A histidine stood in the middle of the binding site on a bacterial Appr-1-p processing protein. Glutamates lay to one side of it along the same helix, and to the other lay a lysine and a leucine, with a tyrosine from another helix nearby. A 73-residue minibinder met this surface with its second and third helices.

Target sequence: MKKINYLKGDATNPPTKGNKIITHICNDIGGWGKGFVVAISKKWKQPEKEYREWFKSNENFKLGEIQIVQVETDIWVCNMIAQHKIMTSSNGVPPIRYDALEECLEKLTHKALKLNAEVHMPRIGCGLAGGKWEEIEPIIEKTLLRYDVSVYVYDFE

Starting binder: SEEEREADRFAAELARRFHAHRGSPLRAAAELNDEVEESGFSSRVKWQLRRRVFALVDERRAAAASSSGRRRR

Co-folded model of the target and the binder:
Amino acid sequence: MKKINYLKGDATNPPTKGNKIITHICNDIGGWGKGFVVAISKKWKQPEKEYREWFKSNENFKLGEIQIVQVETDIWVCNMIAQHKIMTSSNGVPPIRYDALEECLEKLTHKALKLNAEVHMPRIGCGLAGGKWEEIEPIIEKTLLRYDVSVYVYDFE
Amino acid sequence: SEEEREADRFAAELARRFHAHRGSPLRAAAELNDEVEESGFSSRVKWQLRRRVFALVDERRAAAASSSGRRRR
Repeated sequence: MKKINYLKGDATNPPTKGNKIITHICNDIGGWGKGFVVAISKKWKQPEKEYREWFKSNENFKLGEIQIVQVETDIWVCNMIAQHKIMTSSNGVPPIRYDALEECLEKLTHKALKLNAEVHMPRIGCGLAGGKWEEIEPIIEKTLLRYDVSVYVYDFE
Repeated sequence: SEEEREADRFAAELARRFHAHRGSPLRAAAELNDEVEESGFSSRVKWQLRRRVFALVDERRAAAASSSGRRRR
């Protein structure tokens, strides 16, 4: 089974050649204003535009769903709805939804195989979503990596 | 439900085509999942069907690993 390639750098500027899907976690309330999405929008406007249109249409806009937006000949951005709202609930439940993330990554695995593409991502779910990488890494392993999709995870310095 | 019965028939057809496929199991799974995506099934049923298609790859790999182990004896 493949292993995650951990790199330092900007996931919106992947160093590899070939087809690439840049993926990240979105909320289920139409928010696009903090975190990695800011870097995406600085480089490409279409992913934010299509995410907002998807929210407005409300057609299958729910946890576990993905949207893939081509931004260059060999680059796509995948919006994964895998967090509920943007803040930890009064009961202490963080926004991350691991089951939804698994569903998203299963759908992304299909798209990556179809496009013969690698997947590039930040440490998804570990910031404001309140997720733990020790819970997220196994989900990536049993989805993308299990079916031979190469994965690159980026840490900022 | 009627949708679930239709999905079972569809999955059986996808499985037959997967087993008849002569190329890469992963490539076959991707092509079959295109048909799942293009189907008229609900999102929940499509998700289940995609999982069932990927399960065919897992089964093929398990069978191949078993066959390879027998040859080493």

All structures and binding outcomes described here were predicted by computer, and none was measured. In each round a script made substitutions in the template, the best binder found up to that point.

Round 1 changed R to Q at position 27 and R to V at position 51. R27 had hydrogen-bonded to the backbone of target L113, and R51 had formed salt bridges with target E102 and E106. Set against the template, the variant was a far weaker predicted binder. It could not be placed reliably on the target. Valine cannot pair with glutamate, which offered a plausible cause.

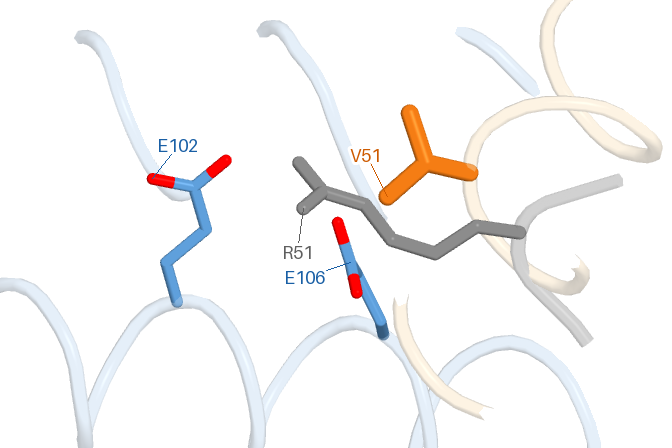
R to V at position 51 near target E102 and E106, with the old side chain gray, the new one orange and target residues blue. The close-ups each come from a single predicted structure, whose polar contacts are dashed; the description keeps to bonds found in a majority of the models.

Round 2 again changed R to Q at position 27, now with V to I at position 57, where valine had rested against target Y147. The prediction: a better binder, which became the template. Q27 kept the backbone hydrogen bond and I57 still met Y147, so the contacts did not explain the gain. The result did point to position 51 as the problem in round 1.

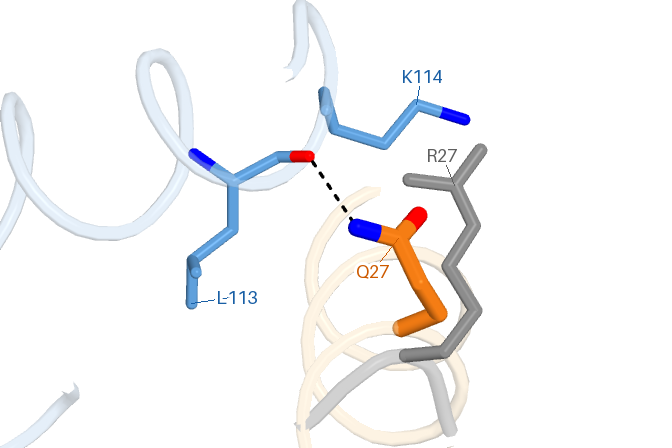
R to Q at position 27, beside target L113 and K114.

Round 3 changed L to Y at position 26 and A to G at position 30, both in helix 2. L26 had packed against target L113, Y147 and D148, and A30 had touched target H110, L113 and K114. The pair was predicted to strongly disfavor complex formation. Y26 retained only L113, G30 merely grazed its partners, and binder D34 lost its hydrogen bonds to H110. A bulky ring, a helix loosened by glycine, or both may have spoiled the fit.

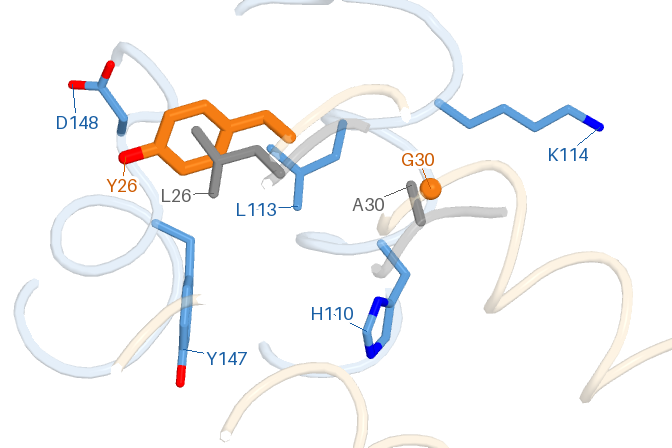
L to Y at position 26 and A to G at position 30, with target H110, L113, K114, Y147 and D148.

Round 4 changed A to F at position 11 and W to M at position 47. A11, in helix 1, had no lasting target contact, while W47, in helix 3, had lain against target E103 and hydrogen-bonded to E106. By the model's reckoning, the variant was a stronger binder than the template, and both substitutions were carried forward. M47 still touched E103, F11 stayed off the target, and binder E31 gained a salt bridge with target K114, although binder R51 lost its bridge to E102. Flexible methionine may have fitted better, or phenylalanine may have steadied the fold.

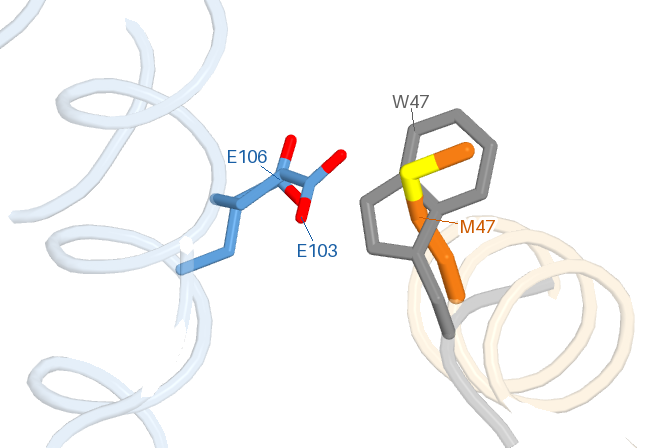
W to M at position 47, beside target E103 and E106.

Round 5 changed M to R at position 47, which touched target E103, and R to Q at position 52, which had no steady partner. Following these substitutions, the modelled complex showed impaired binding. Yet R47 formed salt bridges with target D99, E103 and E106. Exposed charge pairs often barely repay the cost of shedding water, which may have applied here.

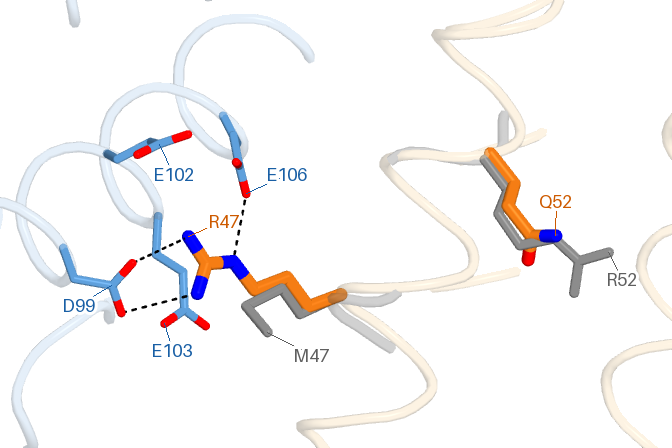
M to R at position 47 and R to Q at position 52, with target D99, E102, E103 and E106.

Round 6 changed E to W at position 31 and F to I at position 54. E31 had paired with target K114, and F54, in helix 3, had nestled among target T109, H110, L113 and Y147. Versus the template, the variant was predicted to bind far worse. No dependable binding arrangement emerged. Isoleucine probably could not fill the ring's space, though tryptophan may also have interfered.

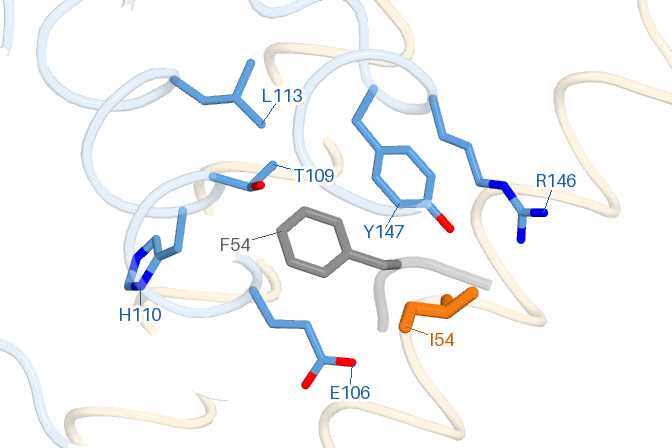
F to I at position 54, laid onto the earlier design's pose, with target E106, T109, H110, L113, R146 and Y147.

Round 7 changed E to D at position 38, outside the interface, and again M to R at position 47, against target E103. Compared with the template, this variant was a weaker predicted binder. R47 made the same three salt bridges as before. Two losses with different companion substitutions implicated the arginine, despite its complementary charge.

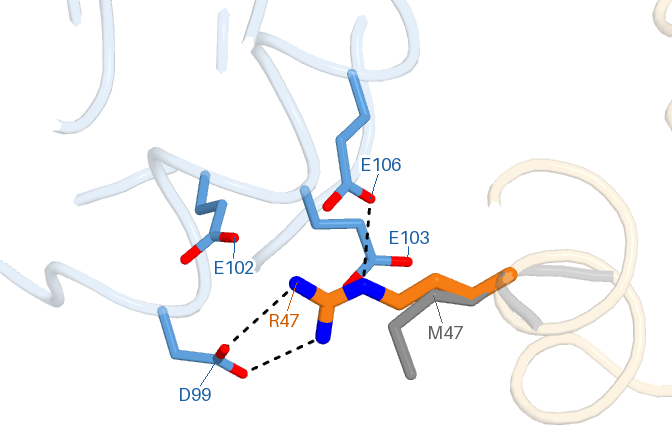
M to R at position 47, with target D99, E102, E103 and E106.

Round 8 changed E to A at position 31 and D to S at position 58. E31 had bridged to target K114, while D58 had formed a salt bridge with target R146 and a hydrogen bond with Y147. The computed result: a far worse binder. A31 lost contact, and S58 only brushed its neighbors. Serine likely lacked the charge and reach needed, although the two losses were not separated.

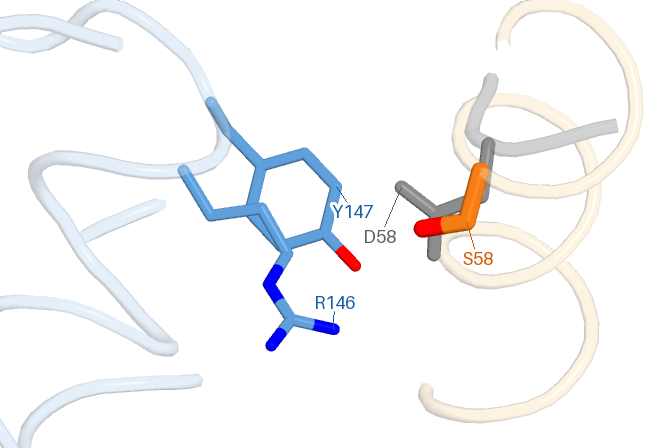
D to S at position 58, beside target R146 and Y147.

Round 9 changed R to P at position 22, in a loop clear of the target, and N to L at position 33, which leaned on target H110. In the model, the pair likely left complex formation unaffected. L33 still touched H110, suggesting that this contact needed no polar group. Binder E31 lost its salt bridge to target K114 at no evident cost.

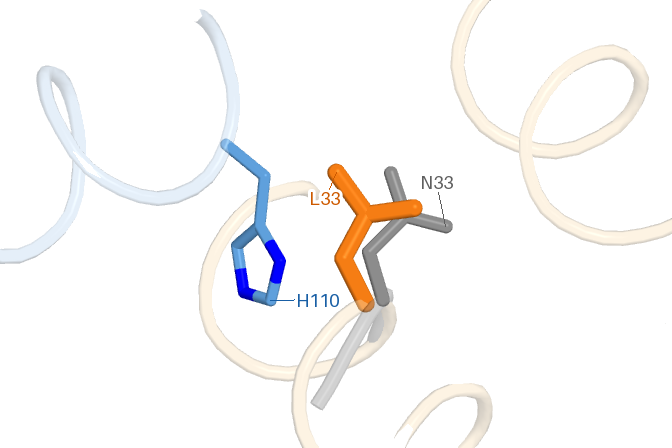
N to L at position 33, beside target H110.

Round 10 changed R to Y at position 51 and F to Y at position 54. R51 had paired with target E106, and F54 had occupied the patch between target T109 and Y147. The model rated the variant a far weaker binder than the template, and found no trustworthy placement for it. The lost charge, a hydroxyl forced into a largely nonpolar site, or both could have been responsible.

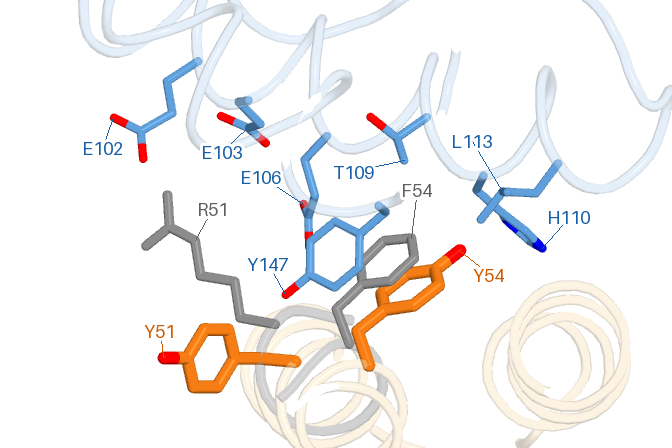
R to Y at position 51 and F to Y at position 54, with target E102, E103, E106, T109, H110, L113 and Y147.

Round 11 changed E to R at position 6 and A to G at position 7, neither of which had a stable target contact. After these substitutions, the complex showed essentially unchanged predicted binding. The new residues made no lasting contact either, presumably because this part of helix 1 lay away from the site.

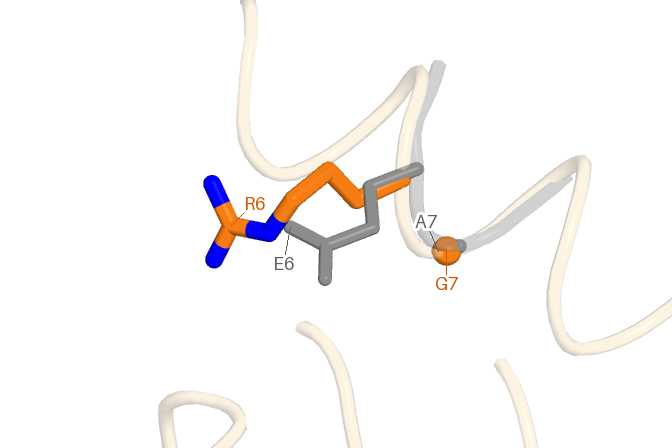
E to R at position 6 and A to G at position 7, with no target residue near enough to draw.

Round 12 changed E to K at position 31 and D to P at position 34. Both acids had paired with target K114, and D34 had also hydrogen-bonded to target H110. Relative to the template, the variant bound far worse in the model. Neither new residue held the target, and binder A30 lost its backbone hydrogen bond to H110. Proline probably distorted helix 2, while lysine may have repelled K114.

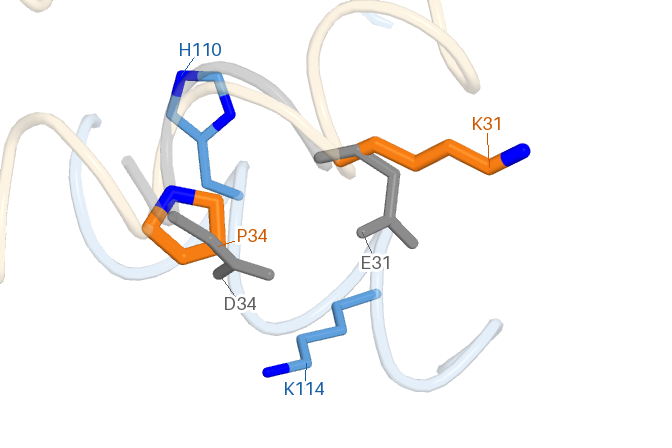
E to K at position 31 and D to P at position 34, with target H110 and K114.

Round 13 changed I to V at position 57, against target Y147, and G to A at position 69, off the interface. Set against the template, the variant was predicted to be a roughly equivalent binder and was not kept. V57 still packed against Y147, so isoleucine's extra methyl group apparently mattered little.

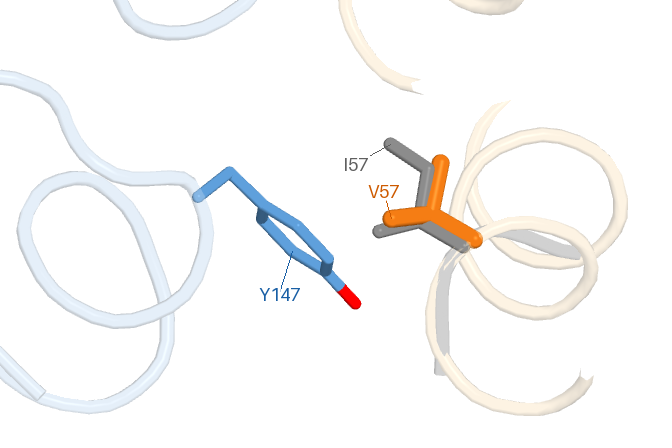
I to V at position 57, beside target Y147.

Round 14 changed F to M at position 54 and A to V at position 55. F54 had contacted target T109, H110, L113 and Y147, whereas A55 had only skimmed Y147. The prediction: a far worse binder. Its position on the target was uncertain. Valine may have crowded the interface, but a third large loss involving position 54 suggested a need for phenylalanine's flat, nonpolar ring.

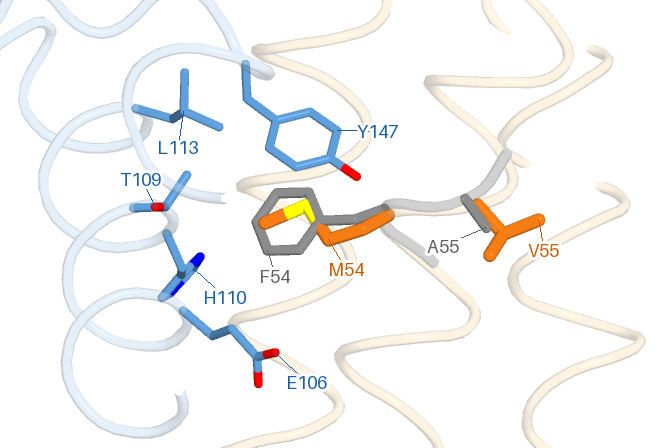
F to M at position 54 and A to V at position 55, with target E106, T109, H110, L113 and Y147.

Round 15 changed L to I at position 26 and I to V at position 57. Both had touched target Y147, and L26 had also met target L113 and D148. The pair was expected to strongly disfavor complex formation. The new residues kept those partners, but binder A30 and E31 lost hold of target K114. Since V57 had been tolerated in round 13, the likelier cause was I26, whose branching next to the backbone may have shifted helix 2.

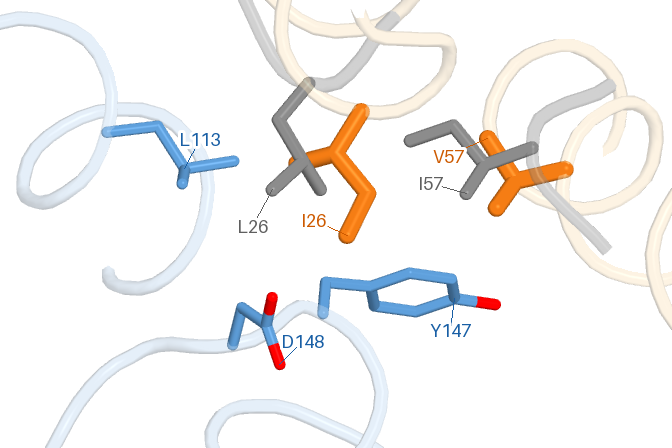
L to I at position 26 and I to V at position 57, with target L113, Y147 and D148.

Round 16 changed E to Q at position 31 and D to P at position 34, replacing the acids that faced target K114 and, for D34, H110. By the model's reckoning, the variant was a weaker binder than the template. Q31 had no steady contact, and P34 scarcely reached K114. The loss was milder than in round 12, perhaps because neutral glutamine avoided repelling that lysine.

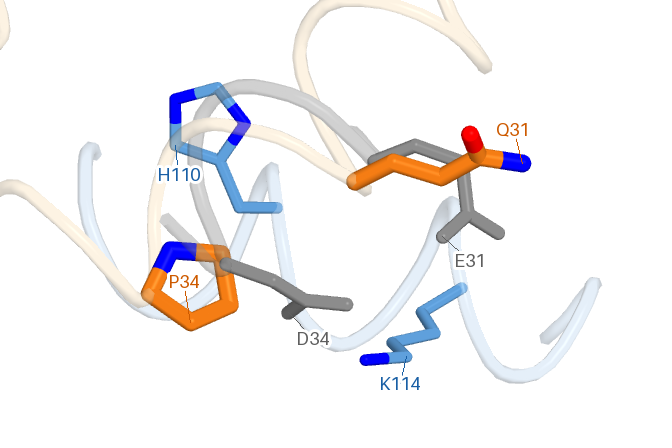
E to Q at position 31 and D to P at position 34, with target H110 and K114.

Round 17 changed D to Y at position 34, the partner of target H110 and K114, and A to E at position 55, at the edge of target Y147. Following these substitutions, predicted binding was severely impaired. The model settled on no convincing complex. Tyrosine could not replace aspartate's charge, and glutamate may have fitted poorly in alanine's space.

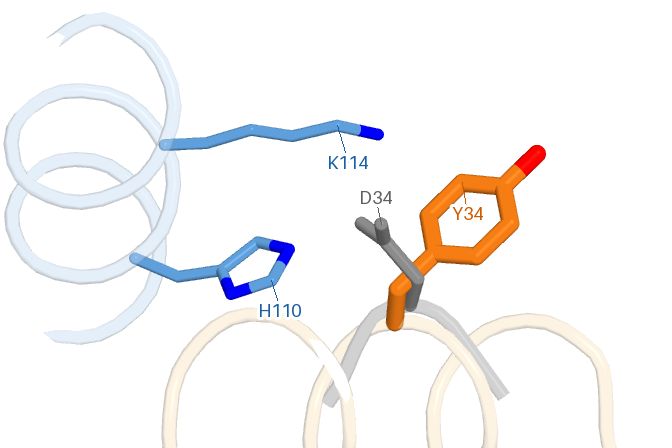
D to Y at position 34, beside target H110 and K114.

The best design overall was the template from round 4, predicted to bind far better than the starting binder, with a confidently modelled interface. It carried A to F at position 11, R to Q at position 27, W to M at position 47 and V to I at position 57.

Final binder: SEEEREADRFFAELARRFHAHRGSPLQAAAELNDEVEESGFSSRVKMQLRRRVFALIDERRAAAASSSGRRRR

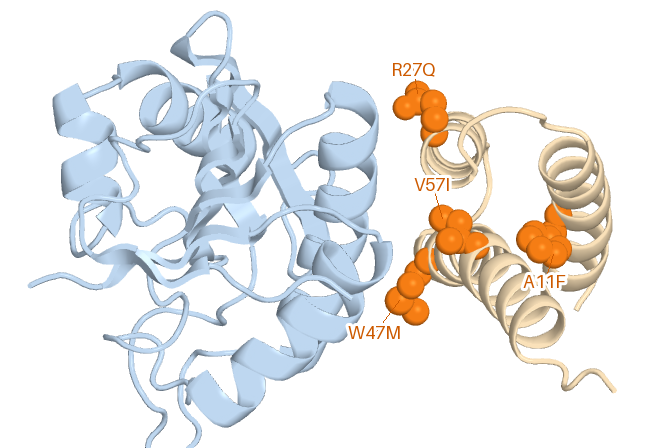
The whole final complex, with the target pale blue, the binder pale orange and side chains that differ from the start as orange spheres.

The predictions favored a nonpolar center, with binder F54 and L26 covering target L113 and Y147, and isoleucine or valine at position 57. Around it they favored specific polar pairs: binder D34 with target H110 and K114, binder R51 with target E106, and binder D58 with target R146 and Y147. Alanine suited position 30 and methionine position 47, while position 33 accepted asparagine or leucine.

Because substitutions came in pairs, these individual preferences remained inferences. The predictions argued against replacing F54 or L26 even with similar side chains, putting glycine or proline on the binding face of helix 2, removing the charges at positions 34, 51 and 58, or placing arginine at position 47 simply because the target there was acidic.